The target was PurS, a subunit of phosphoribosylformylglycinamidine synthase from a Thermoplasmata archaeon.

Target sequence: MDPTQRTVRIEVRVSLKPGVMDAEAESVEKALGLLAISPTPVVQTARIYDLEFSGVTVEEARRLAQEAVDRLLANPVVHRVSVRADPG

Starting nanobody sequence: QVQLVESGGGSVQAGGSLRLSCAASGYTSDLLTFGWFRQAPGKEREGVAALRRFTGKTYYADSVKGRFTVSLDNAKNTVYLQMNSLKPEDTALYYCAASDWLGANGLEPDEYEYWGQGTQVTVSA

Predicted complex (target, then binder):
Amino acid sequence: MDPTQRTVRIEVRVSLKPGVMDAEAESVEKALGLLAISPTPVVQTARIYDLEFSGVTVEEARRLAQEAVDRLLANPVVHRVSVRADPG
Amino acid sequence: QVQLVESGGGSVQAGGSLRLSCAASGYTSDLLTFGWFRQAPGKEREGVAALRRFTGKTYYADSVKGRFTVSLDNAKNTVYLQMNSLKPEDTALYYCAASDWLGANGLEPDEYEYWGQGTQVTVSA
């Protein structure tokens, strides 16, 4: 496979830490109940960044994605973050 | 399912060294953070050292900085804690932990989903 044509996709999922109030999720739960969606689900929100890298290995893409999280994509006080390679 | 098994604990005199190992098995490909914790009798479990898998960043409790070193052998899925210049106050049950998530610095127990059974370290005066 020609490395210059290879892309690697990394999914970064930013969500709130356990115990941090998710006001948007609580509002959605309430609204679903008022709409008679039953049983009403427990809701959590998250932000997904799909990162597409060219010309790097999967391991380097994971490292760069974690660096992006550390420098930009998340606030470590309130967020937890998963970083997963797209199986393709 | 991820399983963590610690080994390498034991008794040592103050000033000595021990190296703890934690072998991870099962579905380990999404693990992002490894941590070492300890709990002495009558005390709460505290974070000792943590390592982020792919960046290699490490974090240490102030009480162990310069004495303890955490490292990872990705090929063996094994995380290590090298403990030098041991003191009687380092006596505790030491736990390995792992997480699918990146948190703050990896030194808080609630950042971790998977835990080992612990290995005892005893440091005599």

All structures and effects on binding described here were computed, and none has been tested by experiment.

The first variant carried p.Gly103Phe in the binder's CDR3 (residues are numbered sequentially along each chain). The starting design could not be placed reliably on the target, so Gly103 had no assignable partners. Predicted affinity stayed about the same. The placement remained uncertain with phenylalanine, and the starting design stayed on as the current lead.

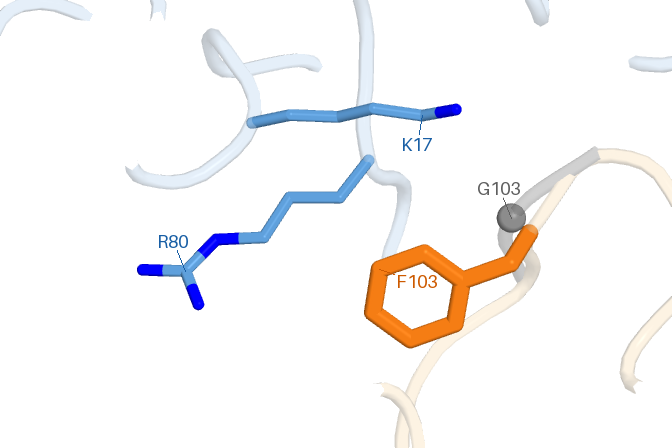
The p.Gly103Phe change is shown with the old residue in gray, the new side chain in orange and target residues Lys17 and Arg80 in blue. Here and below, any dashes link polar atoms that lie close in one sampled model; the text follows the consensus of the predictions, so the two can differ.

The change p.Trp101Thr replaced a large aromatic side chain in CDR3, whose contacts were likewise unknown, with a small polar one. It was predicted to impair binding and was dropped. This variant also lacked a dependable placement, so contacts could not explain the result, although threonine offers far less surface to bury than tryptophan.

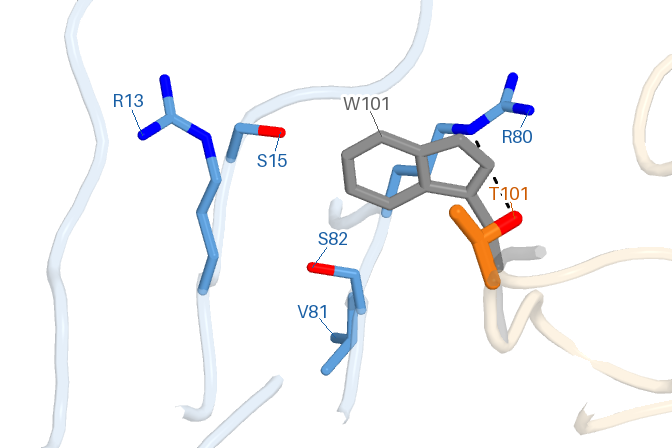
The p.Trp101Thr change is shown with target residues Arg13, Ser15, Arg80, Val81 and Ser82.

Further along CDR3, p.Ala104Asp put a negative charge in place of an alanine with no established partners. Predicted affinity increased, and the variant became the current lead. The binder could now be positioned on the target, with Asp104 just grazing the target's loop residues Lys17 and Pro76. Attraction between the carboxylate and the lysine may have favored this orientation, though so light a contact made that a tentative reading.

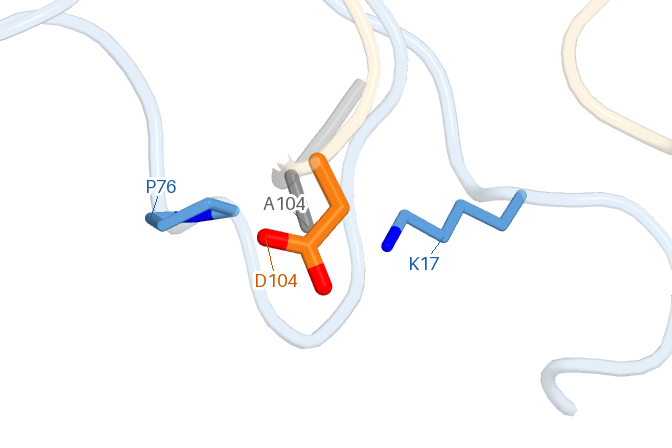
The p.Ala104Asp change is shown with target residues Lys17 and Pro76.

On that background, p.Gly106Tyr added an aromatic ring in CDR3 where glycine had made no consistent contact with the target. The change was predicted to improve binding and was carried forward. Tyr106 found no lasting partner either, but the interface shifted elsewhere. The binder's Arg52 and the backbone of its Arg53 gained hydrogen bonds to target Gln66, Asp104 settled against target Pro76, and binder Leu102 lost contact with target Val69. The benefit was probably indirect: replacing a flexible glycine may have altered the shape of CDR3 and, with it, the seating of CDR2.

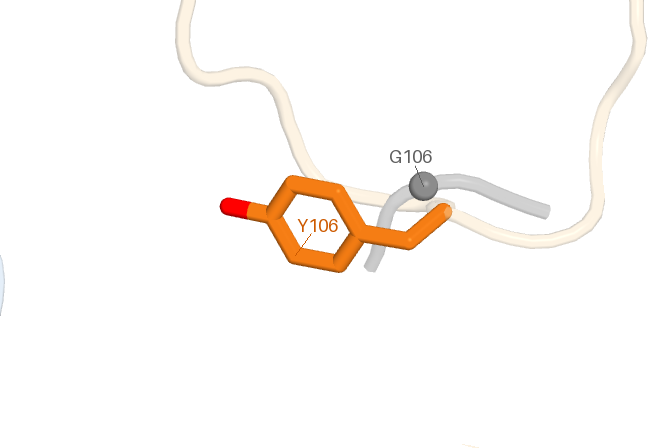
The p.Gly106Tyr change is shown with no target residue near enough to be drawn.

In CDR1, p.Asp30Ser replaced an aspartate that formed salt bridges with target Arg62 and Arg84 and also lay against the latter. Predicted affinity decreased, so aspartate was kept. Ser30 made no persistent contact with the target. A short, neutral hydroxyl was presumably a poor substitute for a carboxylate between two positively charged side chains.

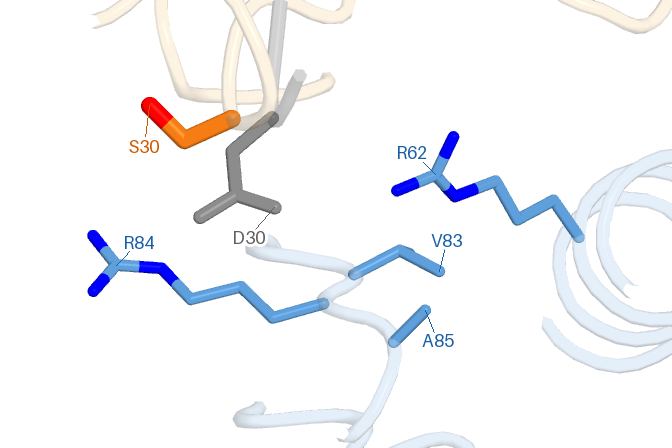
The p.Asp30Ser change is shown with target residues Arg62, Val83, Arg84 and Ala85.

Also in CDR1, p.Leu32Asp altered a leucine that rested on Ser82 and Val83 in a strand of the target. This variant was predicted to impair binding severely and was set aside. The binder no longer had a reliable position. Aspartate is not much smaller than leucine, but burying its charge means stripping away water, a cost that this uncharged pair of residues probably could not repay.

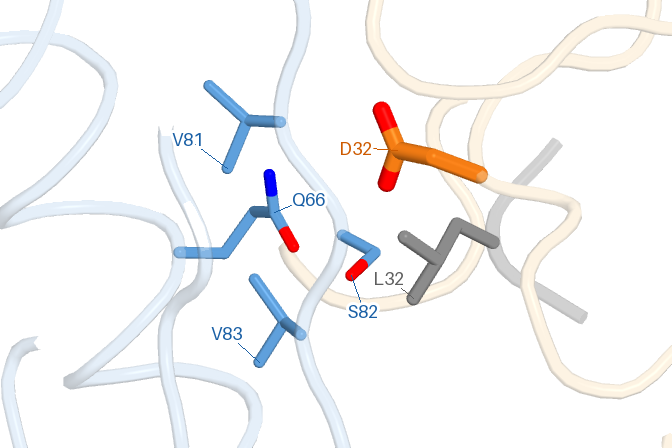
The p.Leu32Asp change is shown with target residues Gln66, Val81, Ser82 and Val83.

The change p.Ser29Tyr enlarged a CDR1 residue that had a backbone hydrogen bond to target Arg62. Predicted affinity fell, and the current lead stood. Tyr29 leaned against target Arg84, the bond to Arg62 was gone, and the neighboring binder residue Asp30 lost both its packing and its salt bridge with Arg84. The ring appeared to compete with Asp30 for the arginine, gaining a contact that did not make up for the combined disruption.

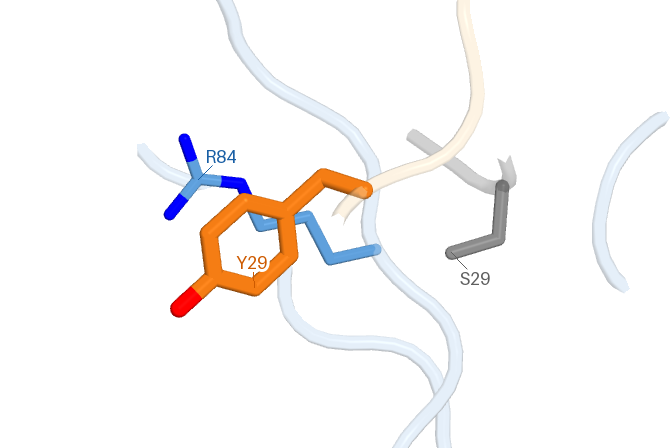
The p.Ser29Tyr change is shown with target Arg84, with the old binder superimposed on the new pose.

With p.Asp30Gly, the binder side chain that bridged target Arg62 and Arg84 was removed altogether. The result was a decrease in predicted affinity, and the change was not kept. Gly30 had no stable partner, and binder Ser29 lost its backbone hydrogen bond to Arg62. Both glycine and serine lacked the carboxylate, which suggested that the charge mattered here; glycine may also have loosened the loop.

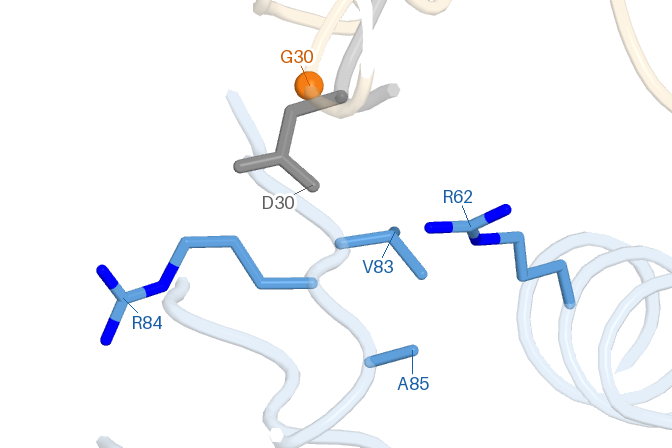
The p.Asp30Gly change is shown with target residues Arg62, Val83, Arg84 and Ala85.

In CDR2, p.Arg52Phe replaced an arginine that engaged the target's helix through a hydrogen bond to Gln66 and a salt bridge with Asp70. Predicted affinity decreased sharply, and arginine stayed. No trustworthy arrangement of the complex emerged for this variant. A phenyl ring carries neither a charge nor a hydrogen-bond donor, so it probably left both polar partners unsatisfied.

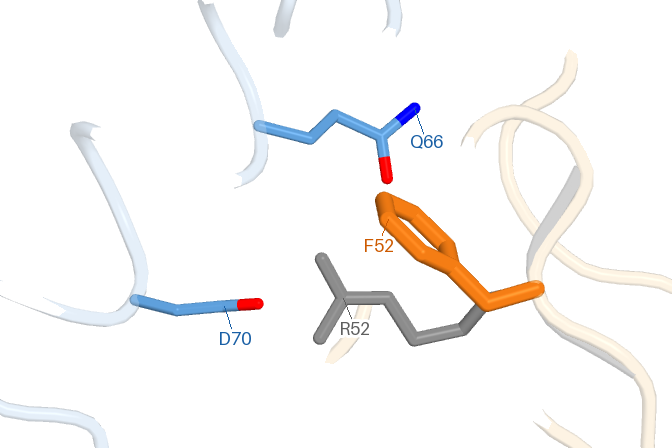
The p.Arg52Phe change is shown with target residues Gln66 and Asp70, with the variant superimposed on the earlier design's pose.

Nearby, p.Phe54Asp exchanged a CDR2 ring that lay across Glu59, Arg62 and Arg63 of the same target helix. It was predicted to impair binding greatly and was discarded. The binder's placement again became uncertain. Two target arginines might seem to invite an acid, but the long stems of arginine and glutamate also provide a surface for nonpolar packing. Aspartate likely gave up that packing and may have been repelled by Glu59 as well.

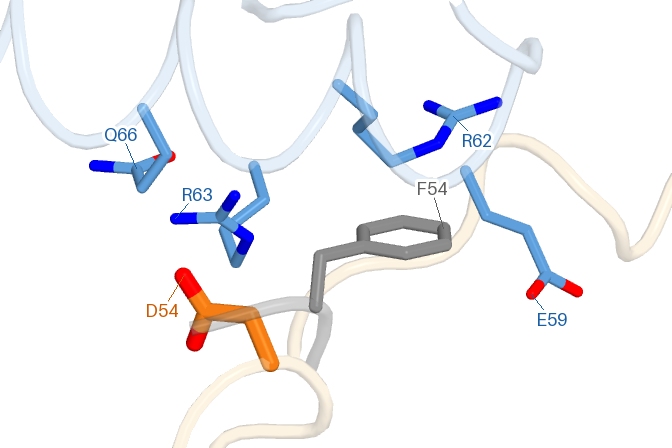
The p.Phe54Asp change is shown with target residues Glu59, Arg62, Arg63 and Gln66.

The change p.Arg52Asn put a neutral amide in place of the binder arginine that reached target Gln66 and Asp70. A large decrease in predicted affinity followed, leaving the current lead in place. This variant could not be positioned with confidence. Asparagine can form hydrogen bonds, yet like phenylalanine it fared badly, which implied that the position depended on arginine's reach, its positive charge or both.

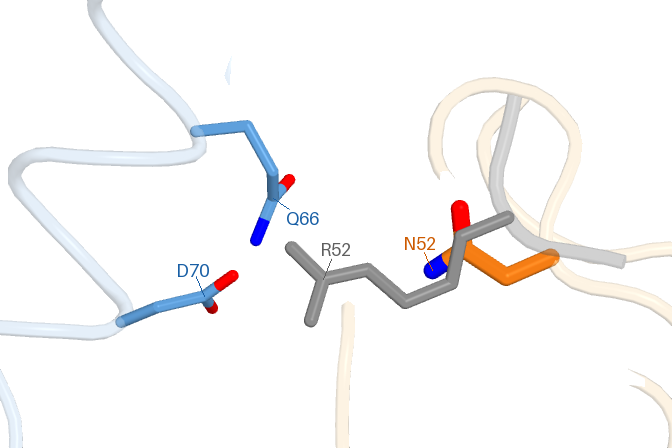
The p.Arg52Asn change is shown with target residues Gln66 and Asp70.

Next, p.Thr55Ile altered a CDR2 threonine that sat against target Gln66. Predicted affinity rose, making this variant the current lead. Ile55 kept the same partner, while binder Asp30 lost its salt bridge with target Arg84, so the contacts alone did not account for the gain. One possibility is that isoleucine, branched like threonine but larger and nonpolar, covered the aliphatic part of Gln66 more effectively.

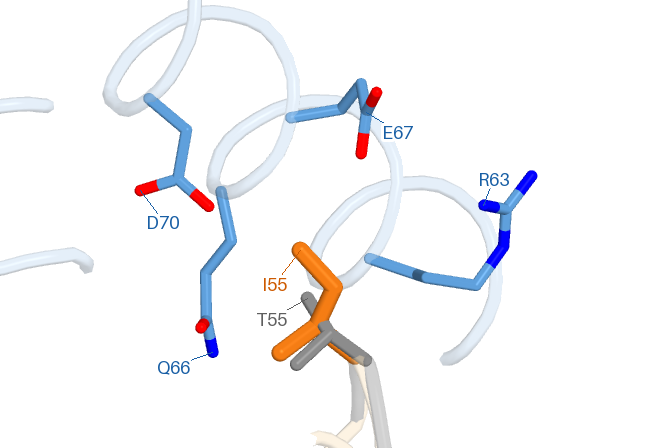
The p.Thr55Ile change is shown with target residues Arg63, Gln66, Glu67 and Asp70.

Back in CDR3, p.Leu102Glu replaced a leucine that pressed against target Gln66 and shared a backbone-to-backbone hydrogen bond with target Val81. The change was predicted to impair binding, and leucine was retained. Glu102 preserved the backbone bond and formed a hydrogen bond to Gln66, but it brought a negative charge close to target Asp70. Binder Arg52 and Arg53 lost their hydrogen bonds to Gln66, and binder Lys57 lost its salt bridge with Asp70. Charge repulsion and the disturbance of CDR2 probably outweighed the new bond.

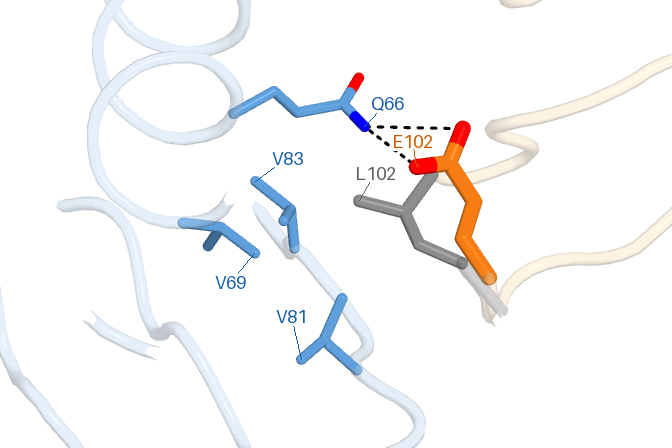
The p.Leu102Glu change is shown with target residues Gln66, Val69, Val81 and Val83.

The change p.Phe54Tyr added a hydroxyl to the binder ring covering target Glu59, Arg62 and Arg63. Predicted affinity was essentially unchanged, and the current lead kept phenylalanine. Tyr54 covered the same residues, and the salt bridge between binder Asp30 and target Arg84 returned without a clear benefit. Set beside the aspartate variant at position 54, this suggested that the ring's packing was what counted and that the hydroxyl was merely tolerated.

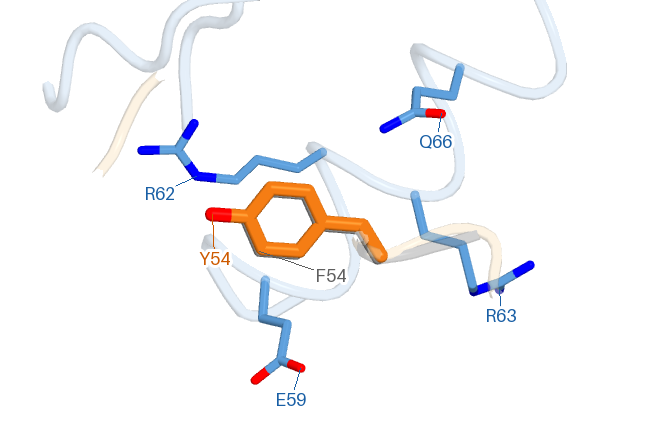
The p.Phe54Tyr change is shown with target residues Glu59, Arg62, Arg63 and Gln66.

In p.Asp104Asn, the CDR3 aspartate resting on target Pro76 became a neutral residue of similar shape. This made little difference to predicted binding, and aspartate remained. Asn104 rested on Pro76 just as its predecessor had. The negative charge therefore seemed dispensable in this background, and the earlier gain over alanine may have owed as much to size or polarity as to attraction to target Lys17.

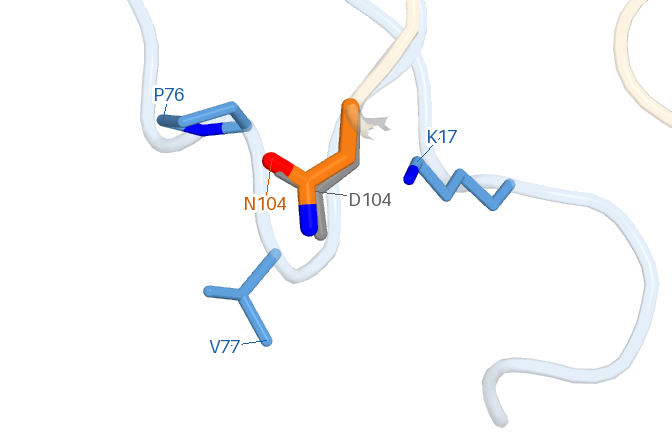
The p.Asp104Asn change is shown with target residues Lys17, Pro76 and Val77.

The change p.Asp100Glu lengthened a CDR3 side chain that had only brushed target Val81, Ser82 and Arg84. It was predicted to improve binding, and the variant became the current lead. Glu100 formed a salt bridge with Arg84, probably because the extra methylene brought its carboxylate within reach. Meanwhile, binder Asp30 regained its salt bridge with Arg84 and lost the one with target Arg62, and binder Ile55 gained contact with target Arg63. These adjustments may also have contributed.

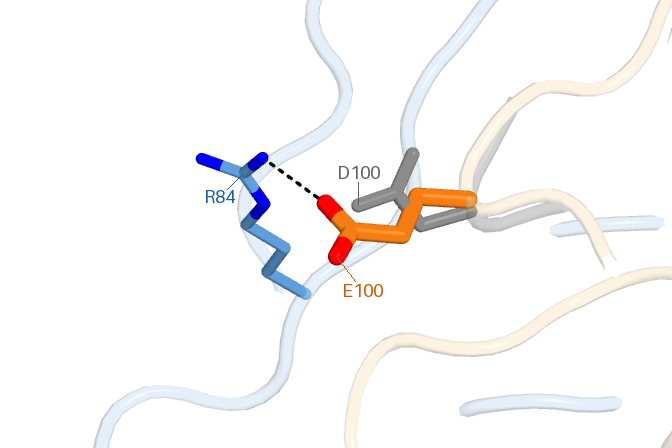
The p.Asp100Glu change is shown with target Arg84.

The best design overall carried p.Thr55Ile + p.Asp100Glu + p.Ala104Asp + p.Gly106Tyr. Its predicted binding was far better than that of the starting design, although its interface was modeled with only moderate confidence.

Final nanobody sequence: QVQLVESGGGSVQAGGSLRLSCAASGYTSDLLTFGWFRQAPGKEREGVAALRRFIGKTYYADSVKGRFTVSLDNAKNTVYLQMNSLKPEDTALYYCAASEWLGDNYLEPDEYEYWGQGTQVTVSA

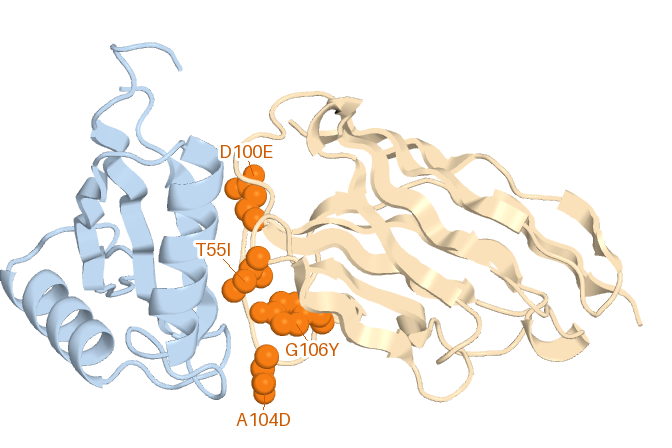
The whole final complex is shown with the target in pale blue, the binder in pale orange and the side chains that differ from the start as orange spheres.

Taken together, the predictions favored a binder that engaged both the target's helix, from Glu59 to Asp70, and its strand, from Arg80 to Arg84. Against the helix, they favored a long, positive arginine at binder position 52 for Gln66 and Asp70, an aromatic ring at 54, and nonpolar isoleucine over threonine at 55. Backbone hydrogen bonds from binder Ser29 and Arg53 and a salt bridge from Lys57 completed that side of the model.

Along the strand, the predictions favored acids at binder positions 30 and 100 for target Arg84, with the longer glutamate at 100. They also favored hydrophobic side chains at 32, 101 and 102: in the final model, Leu32 lay on target Ser82 and Val83, Trp101 covered Arg80 to Ser82, and Leu102 touched Gln66 and Val81 while pairing with the latter's backbone. Either aspartate or asparagine suited position 104 beside target Pro76, although the final aspartate also formed a salt bridge with Lys17. Tyrosine was preferred to glycine at 106, apparently for an indirect reason.

The changes to avoid most, judging by predicted affinity, were replacing binder Arg52 with a neutral residue and putting aspartate on the packing surfaces at 32 or 54. Smaller predicted losses came from removing the acid at 30, crowding it with a ring at 29, shrinking Trp101 to threonine, or placing a negative charge at 102 near the target's Asp70.